Mutating a minibinder against a Persicobacter nucleoside hydrolase

The target is a nucleoside hydrolase from Persicobacter: MKARLIFLWAMVFISPAFGQGRFIIDADTGNEMDDLFAIVRMLVDPNTEVIALNSAHYNNAQITADSIWNENPVTEFNTVKVSQDYNEQLLEGLQMMDIPHPIGANRFLGYTWGYYPGAKLPQSPASDLIISEAKKLADGQRLNIAILGACTNVAAAIAKDTTIADKLNIYMLGAEFNVHTNVWNKNSFNVQNDLNAFDYLMDNEQIQLTIMPGAVIKAFKYKKSVIQPKLYAYHHPTTDLLANIWDDINAAEYRVMWDLGLTAALIRPELATIEERPAPPENKRKTVGVFVDIDMPEMQKDFWESLDQYFKKHQNDHQ

Starting binder: MFTKEQLRTIYRMAYFIYYFGNSEKYSEDYKELIKYLKDELGINSDEEIDEFIDFLKKEYDKLK

Structure prediction before any mutation:
Amino acid sequence: MKARLIFLWAMVFISPAFGQGRFIIDADTGNEMDDLFAIVRMLVDPNTEVIALNSAHYNNAQITADSIWNENPVTEFNTVKVSQDYNEQLLEGLQMMDIPHPIGANRFLGYTWGYYPGAKLPQSPASDLIISEAKKLADGQRLNIAILGACTNVAAAIAKDTTIADKLNIYMLGAEFNVHTNVWNKNSFNVQNDLNAFDYLMDNEQIQLTIMPGAVIKAFKYKKSVIQPKLYAYHHPTTDLLANIWDDINAAEYRVMWDLGLTAALIRPELATIEERPAPPENKRKTVGVFVDIDMPEMQKDFWESLDQYFKKHQNDHQ
Amino acid sequence: MFTKEQLRTIYRMAYFIYYFGNSEKYSEDYKELIKYLKDELGINSDEEIDEFIDFLKKEYDKLK
Repeated sequence: MKARLIFLWAMVFISPAFGQGRFIIDADTGNEMDDLFAIVRMLVDPNTEVIALNSAHYNNAQITADSIWNENPVTEFNTVKVSQDYNEQLLEGLQMMDIPHPIGANRFLGYTWGYYPGAKLPQSPASDLIISEAKKLADGQRLNIAILGACTNVAAAIAKDTTIADKLNIYMLGAEFNVHTNVWNKNSFNVQNDLNAFDYLMDNEQIQLTIMPGAVIKAFKYKKSVIQPKLYAYHHPTTDLLANIWDDINAAEYRVMWDLGLTAALIRPELATIEERPAPPENKRKTVGVFVDIDMPEMQKDFWESLDQYFKKHQNDHQ
Repeated sequence: MFTKEQLRTIYRMAYFIYYFGNSEKYSEDYKELIKYLKDELGINSDEEIDEFIDFLKKEYDKLK
């Protein structure tokens, strides 16, 4: 009797304490290439559940205003469709099409000049899924969302149904932050693709919000000539997609793995340090979680170890 | 007195007006900007709106 109880307690402490995460991934997949790597890392992890893979746009206010000013009737590009197509390719290659993959909004929150309460909201199946998943939770639980791109789908979901705000735990790559001075700079690609949505999240203190600044992760790079052959050696359509994307988007020899750093830290929290730091002074929030440091050498290895483990397991299953 | 959110919005309006103010008749966003000035900021007459827009253009030009 004692030995069985000790066994059960050990299994409970080991298994659910690490890798218990259930995540929605909300990604502007294919805007850059690192988001494909980040998504694969989480999809193949045996201890992490991906509840849904949402597509996000990368249409920003500047591009929209330029189109209007030039009297071009095409005021929005269909960038969310690009993200949707890559999400579906990743899921199909891994035979995971049963994971919900709703399309997101194709436009930032509000207007090119700002957002205010009562402004028209973009509608999307991705925002509707966020609402429905949040409402399934028991009191005191939170839905984990990893935002790899613009915040639009999440912000629109909360603005549509404000009762979900205290049910969300948001991690995002965005905004520059100096860990020594506590100085913020919102001039980053993800934030600028929907600054209105970013400010909406940063202003809402009911949301648990944690930011990975670009400066903390910018040293995490892969080299095309090194990693392309490694990816092709798996002989798998998904790793071929990860290898081919370097050529398809004409990527440089070195690429920062921005989003991969975030998902690696979410899967393996010991690879990063989170601190509560002062929020931007123009936002309502007093403090926000910030990833202030990473174990970059271990992150470099983590992706490959996860792929090796995944493909070894599936070959041994004689599928 | 403007709130933090209103001041943030006013700064972004100044950017938008400075670079794109001449395209206003083709933009839903510009129409909603005018509505915001009236409904949220209390800038109601066409003369007040024109004066406020001119003020924002001038102030943004000093900052850039």

All structures and binding effects here are computed predictions, and none has been measured.

Candidate 1 carries S27K/E32L/L33I/Y36D. Binder Ser27 grazes target Ile68, Glu32 hydrogen-bonds to target Tyr111, and Leu33 and Tyr36 rest against target Trp113. Would you expect these mutations to destabilise the complex?

Result: Yes, it is predicted to be greatly destabilised, with no reliable pose. Placing a charged aspartate beside the tryptophan may contribute. The starting binder remains the template, the best design so far.

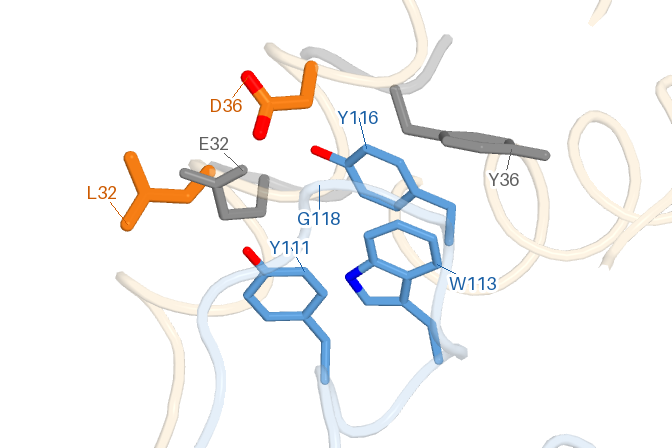
Y36D/E32L overlaid near target Tyr111, Trp113 and Tyr116, with old side chains gray, new ones orange and target residues blue. Dashes in these pictures mark polar contacts in a single prediction; the text goes by what most predictions agree on, which may be fewer bonds.

Candidate 2 carries N22A/Y36L. Binder loop residue Asn22 makes no lasting contact, while Tyr36 in helix 2 lies against target Trp113 and Tyr116. Is binding better afterwards, or not?

Result: Not. Predicted binding is far worse, and the binder's placement is uncertain. Both replacements of Tyr36 accompany large losses, suggesting that its ring suits these aromatic neighbours.

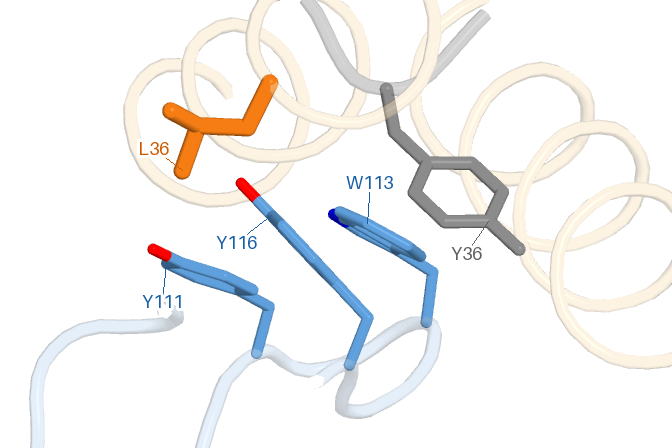
Y36L overlaid near target Tyr111, Trp113 and Tyr116.

Candidate 3 carries M13Q/Y15F/D29E/E32I. Binder Met13 touches target Trp113, while binder Tyr15, Asp29 and Glu32 hydrogen-bond to target Gln62, Thr112 and Tyr111, respectively. True or false: this candidate would outperform the template.

Result: False, it is predicted to underperform badly, and no dependable pose emerges. Lost hydrogen-bonding groups or a more polar neighbour for the tryptophan could be responsible.

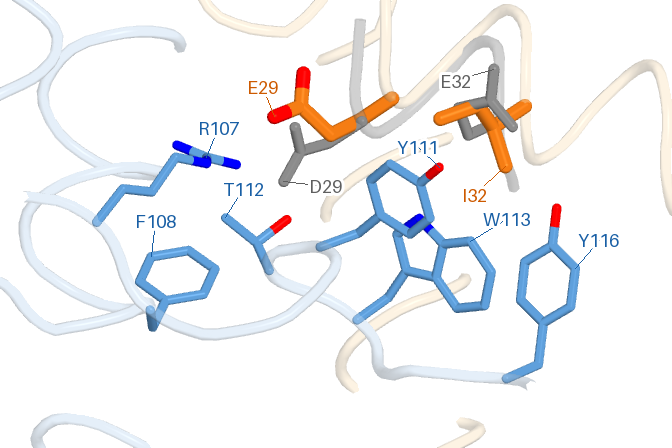
D29E/E32I overlaid near target Arg107, Tyr111 and Thr112.

Candidate 4 carries E5R/R12L in helix 1. Binder Glu5 forms a salt bridge with target Lys284, and Arg12 touches target Leu195 and hydrogen-bonds to Asn196. Would you expect a less stable complex?

Result: Yes, it is likely far less stable, and its geometry is unresolved. Leucine cannot replace arginine's hydrogen bonding, and the new Arg5 may repel the target lysine.

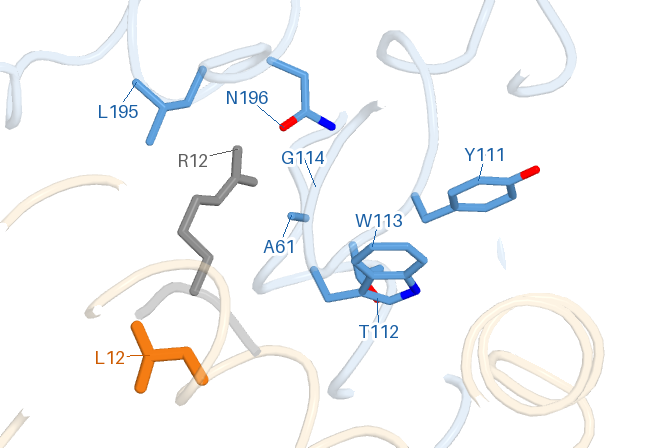
R12L overlaid near target Trp113, Leu195 and Asn196.

Candidate 5 carries E5Y/R8W/F20V/D29Y. Salt bridges join binder Glu5 to target Lys284, Arg8 to target Asp199 and Asp203, and Asp29 to target Arg107. Binder Phe20 leans on target Asp66 and Trp69. Is binding better, or not?

Result: Not. Computed binding is much worse, without a trustworthy pose. Trading charge pairs for bulky aromatics probably spoils both attraction and fit.

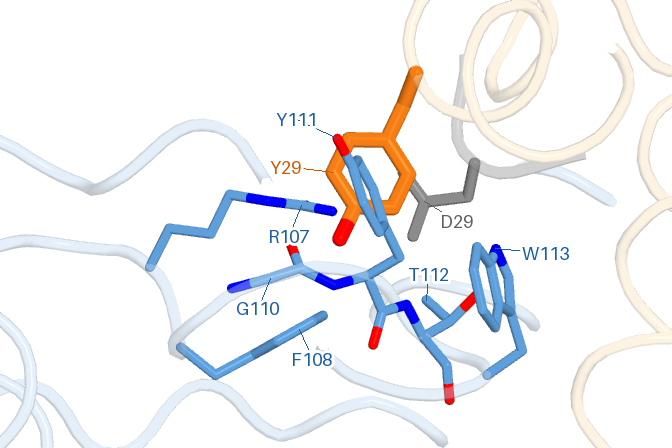
D29Y overlaid near target Arg107, Tyr111 and Thr112.

Candidate 6 carries T9I/Y19L/L33M/E47K. Binder Thr9 in helix 1 and Leu33 in helix 2 touch target Trp113, while binder Tyr19 and Glu47 have no regular target partner. True or false: this candidate would outperform the template.

Result: True, it is predicted to bind better and becomes the template. Binder Ile9 and Met33 both meet target Trp113, Met33 also reaches target Trp69, and Leu19 brushes target Gln62. Better hydrophobic cover for the tryptophans may explain the gain, though no mutation is tested alone.

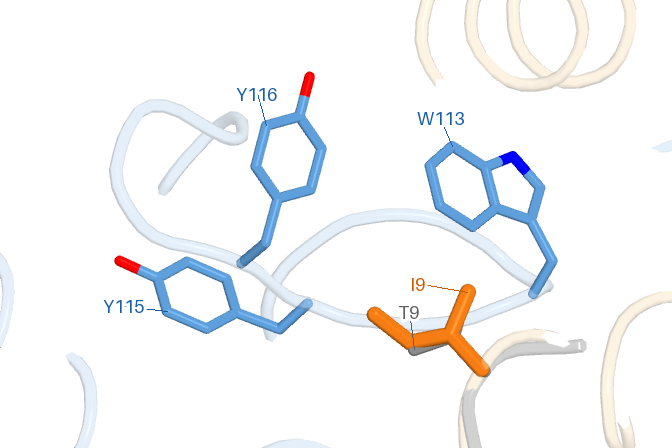
T9I beside target Trp113, Tyr115 and Tyr116.

Candidate 7 carries F20Y/K62L. Binder Phe20 in helix 1 sits against target Asp66 and Trp69, whereas binder Lys62 in helix 3 lies outside the interface. Would you expect this to destabilise the complex?

Result: No, the complex is likely stabilised, and this becomes the template. Binder Tyr20 keeps the ring contacts, hydrogen-bonds to target Gln62 and Asp66, and touches target Asn70. Its hydroxyl plausibly suits this polar patch, although K62L may also contribute.

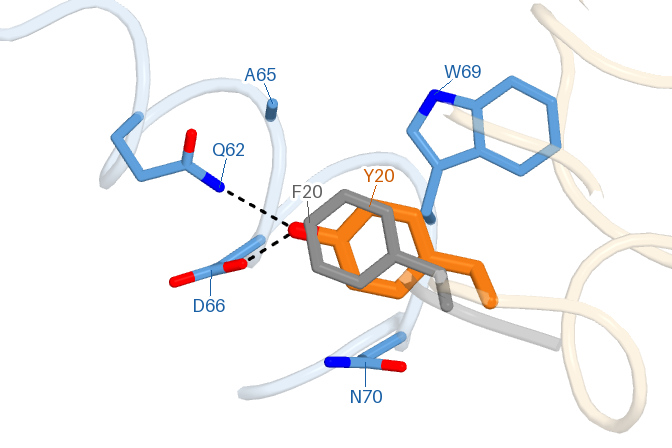
F20Y beside target Gln62, Asp66, Trp69 and Asn70.

Candidate 8 carries I9V/F16Q/L19M/Y26M. Binder Ile9 touches target Trp113, and Phe16 nestles among target Ala65, Trp69, Thr112 and Trp113. Binder Leu19 and Tyr26 only skim the target. Is binding better, or not?

Result: Not. Modelled binding is far worse. Binder Gln16 loses target Ala65 and Trp113, and binder Tyr20 loses its hydrogen bond to target Asp66. The polar glutamine and smaller Val9 may together thin the hydrophobic packing.

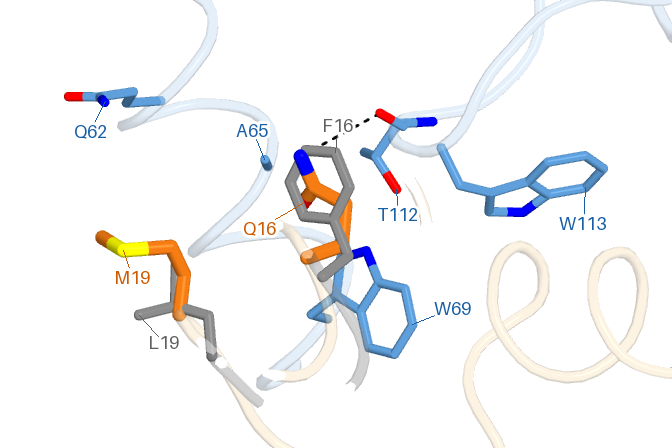
F16Q/L19M beside target Gln62, Ala65, Trp69 and Trp113.

Candidate 9 carries E28Q/D29S in helix 2. Binder Glu28 pairs with target Lys120, while Asp29 touches target Ile68, Trp69 and Tyr111 and hydrogen-bonds to Thr112 and Trp113. True or false: this candidate would beat the template.

Result: False, it is expected to fall far short. The salt bridge disappears, and binder Ser29 retains only target Trp69 and Trp113. Serine is probably too short to reproduce aspartate's bonds to target Thr112.

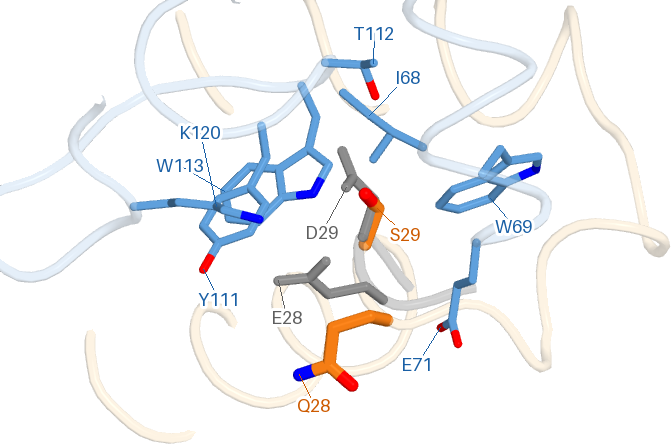
D29S/E28Q beside target Trp69, Glu71, Thr112 and Lys120.

Candidate 10 carries K4L/R12D/E28W/D29E. Binder Lys4 hydrogen-bonds to the backbone of target Pro281, Arg12 to target Thr112 and Asn196, and Asp29 to target Thr112. Binder Glu28 pairs with target Lys120. Would you expect destabilisation?

Result: Yes, the predicted destabilisation is large. Binder Glu29 still bonds to target Thr112, but the other polar links vanish, and binder Asp12 touches only target Trp113. Losing arginine's reach and positive charge is a plausible cause.

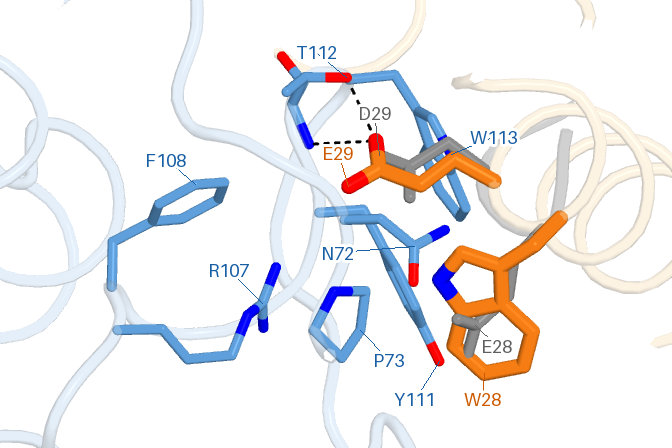
D29E/E28W beside target Arg107, Tyr111 and Thr112.

Candidate 11 carries I9M/R12S. Binder Ile9 and Arg12 both lie against target Trp113, with the arginine also spanning target Thr112, Leu195 and Asn196. Is binding better, or not?

Result: Not. It is predicted to be far worse, with no convincing bound arrangement. Serine presumably cannot span that gap, consistent with the leucine and aspartate results, though I9M may share the blame.

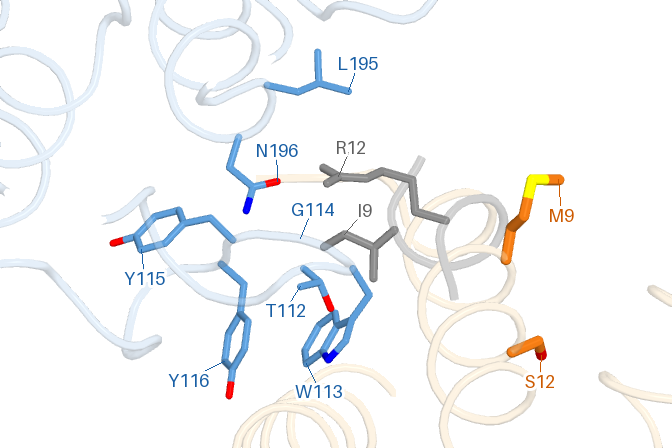
R12S/I9M overlaid near target Thr112, Trp113, Leu195 and Asn196.

Candidate 12 carries E5Q/F16T/E24Q/E28P. Binder Glu5 sits near the like-charged target Asp203, Phe16 contacts target Trp69 and Trp113, Glu24 touches target Trp69, and Glu28 pairs with target Lys120. True or false: this candidate would outperform the template.

Result: False, the two are predicted to roughly tie, so the template stays. Binder Thr16 and Gly21 gain hydrogen bonds to target Thr112 and Trp69, respectively. These bonds and reduced repulsion at binder position 5 may offset the lost ring and salt bridge.

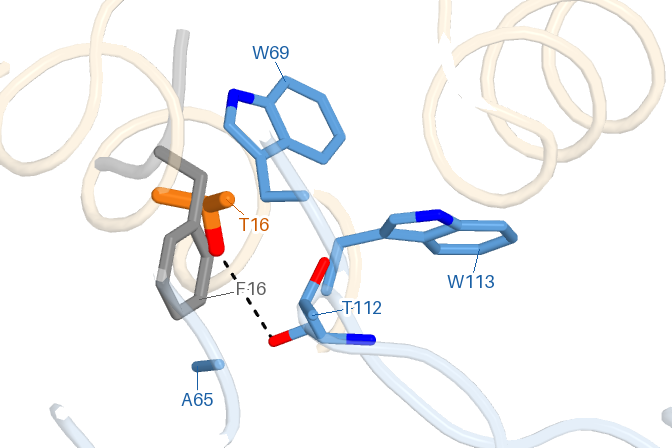
F16T beside target Ala65, Trp69, Thr112 and Trp113.

Candidate 13 carries S23Y/D29E. Binder loop residue Ser23 hydrogen-bonds to target Asn70, and Asp29 to target Thr112 and Trp113. Would you expect this to destabilise the complex?

Result: Yes, the complex is likely destabilised. Binder Glu29 preserves aspartate's contacts, but Tyr23 merely grazes target Trp69, and neither it nor binder Tyr20 engages target Asn70. That loss, or strain from the longer glutamate, may explain the decline.

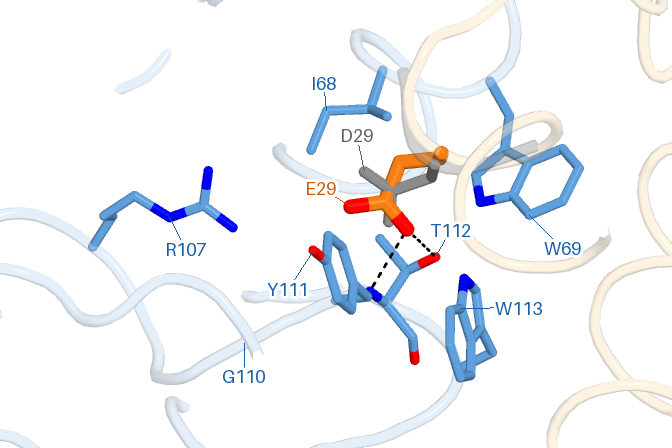
D29E beside target Ile68, Trp69, Thr112 and Trp113.

Candidate 14 carries I17L/E24S. Binder Ile17 in helix 1 has no persistent target contact, and loop residue Glu24 rests on target Trp69. Is binding better, or not?

Result: Better, yes, by prediction, and this becomes the template. Binder Ser24 still touches target Trp69, and binder Leu17 stays off the interface. The contacts do not explain the gain.

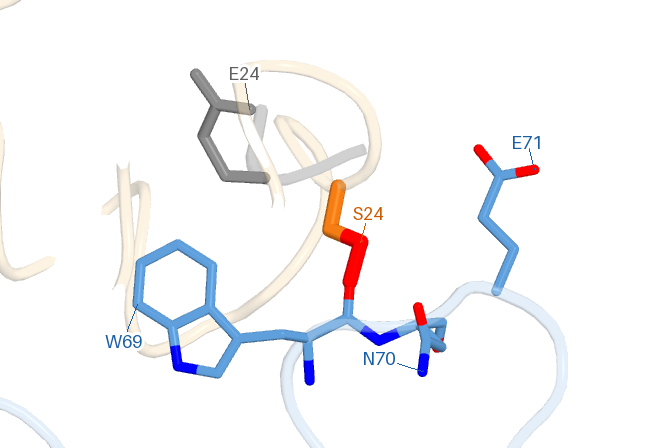
E24S beside target Trp69, Asn70 and Glu71.

Candidate 15 carries R12L/Y20T. Binder Arg12 hydrogen-bonds to target Thr112 and Asn196, and Tyr20 to target Gln62 and Asp66. True or false: this candidate would bind better than the template.

Result: False, its computed binding is far poorer, and it cannot be placed reliably. Leucine lacks a polar tip, and threonine's hydroxyl probably cannot reach as far as tyrosine's.

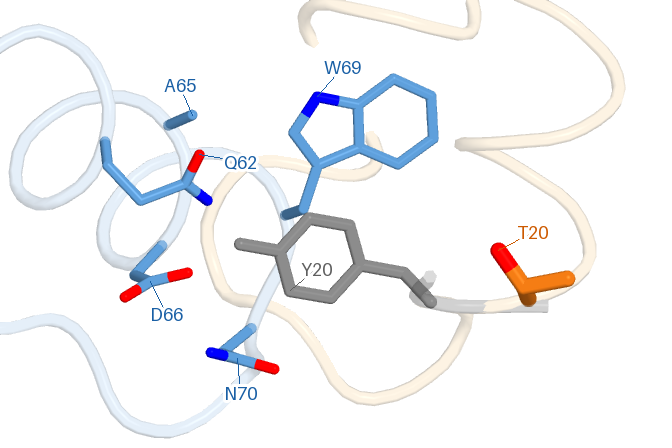
Y20T overlaid near target Gln62, Asp66 and Trp69.

Candidate 16 carries E28Y/M33V in helix 2. Binder Glu28 forms a salt bridge with target Lys120, and Met33 lies against target Trp113. Would you expect a less stable complex?

Result: Yes, it is predicted to be much less stable. Binder Tyr28 only brushes target Tyr111 and Lys120, while Val33 still meets target Trp113. Candidate 12 ties without the salt bridge, so the short, branched valine may matter here, filling less space and suiting a helix poorly.

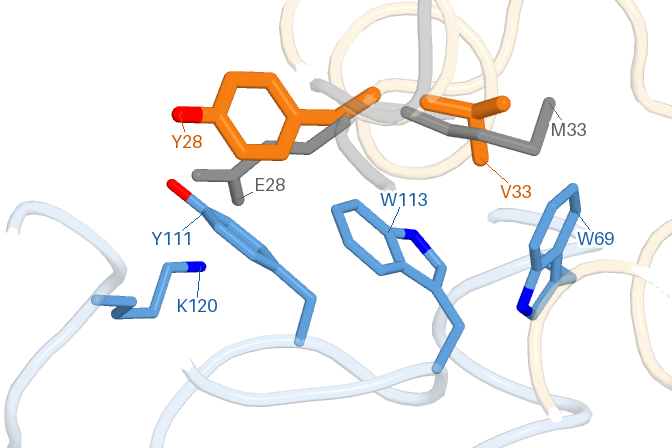
E28Y/M33V beside target Tyr111, Trp113 and Lys120.

The best design overall is candidate 14, which accumulates T9I/I17L/Y19L/F20Y/E24S/L33M/E47K/K62L. It is predicted to bind far better than the start, with a confidently modelled interface.

Final binder: MFTKEQLRIIYRMAYFLYLYGNSSKYSEDYKEMIKYLKDELGINSDKEIDEFIDFLKKEYDLLK

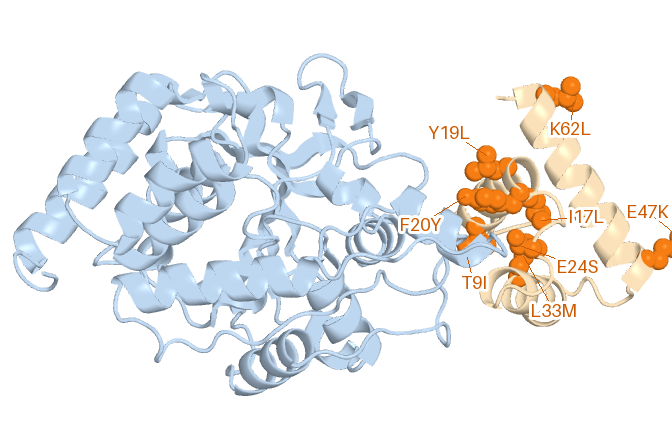
The final complex, with the target pale blue, the binder pale orange and side chains changed from the start as orange spheres.

The predictions favour hydrophobic cover for target Trp113, supplied by binder Ile9, Met13, Phe16, Met33 and Tyr36. At binder position 20 they favour tyrosine, whose ring meets target Trp69 while its hydroxyl can bond to target Gln62 and Asp66.

Around this core, they favour polar side chains of matching length and charge: binder Arg8 against target Asp199 and Asp203, binder Arg12 linking target Thr112 to Asn196, and binder Asp29 holding target Thr112. Every candidate replacing one of these fares worse, although always alongside other mutations.

The predictions also disfavour removing the ring at binder position 20 or 36 and placing valine at 33. Binder Phe16 and Glu28 appear more negotiable when other contacts compensate. Because mutations always come in groups, each of these preferences remains an inference.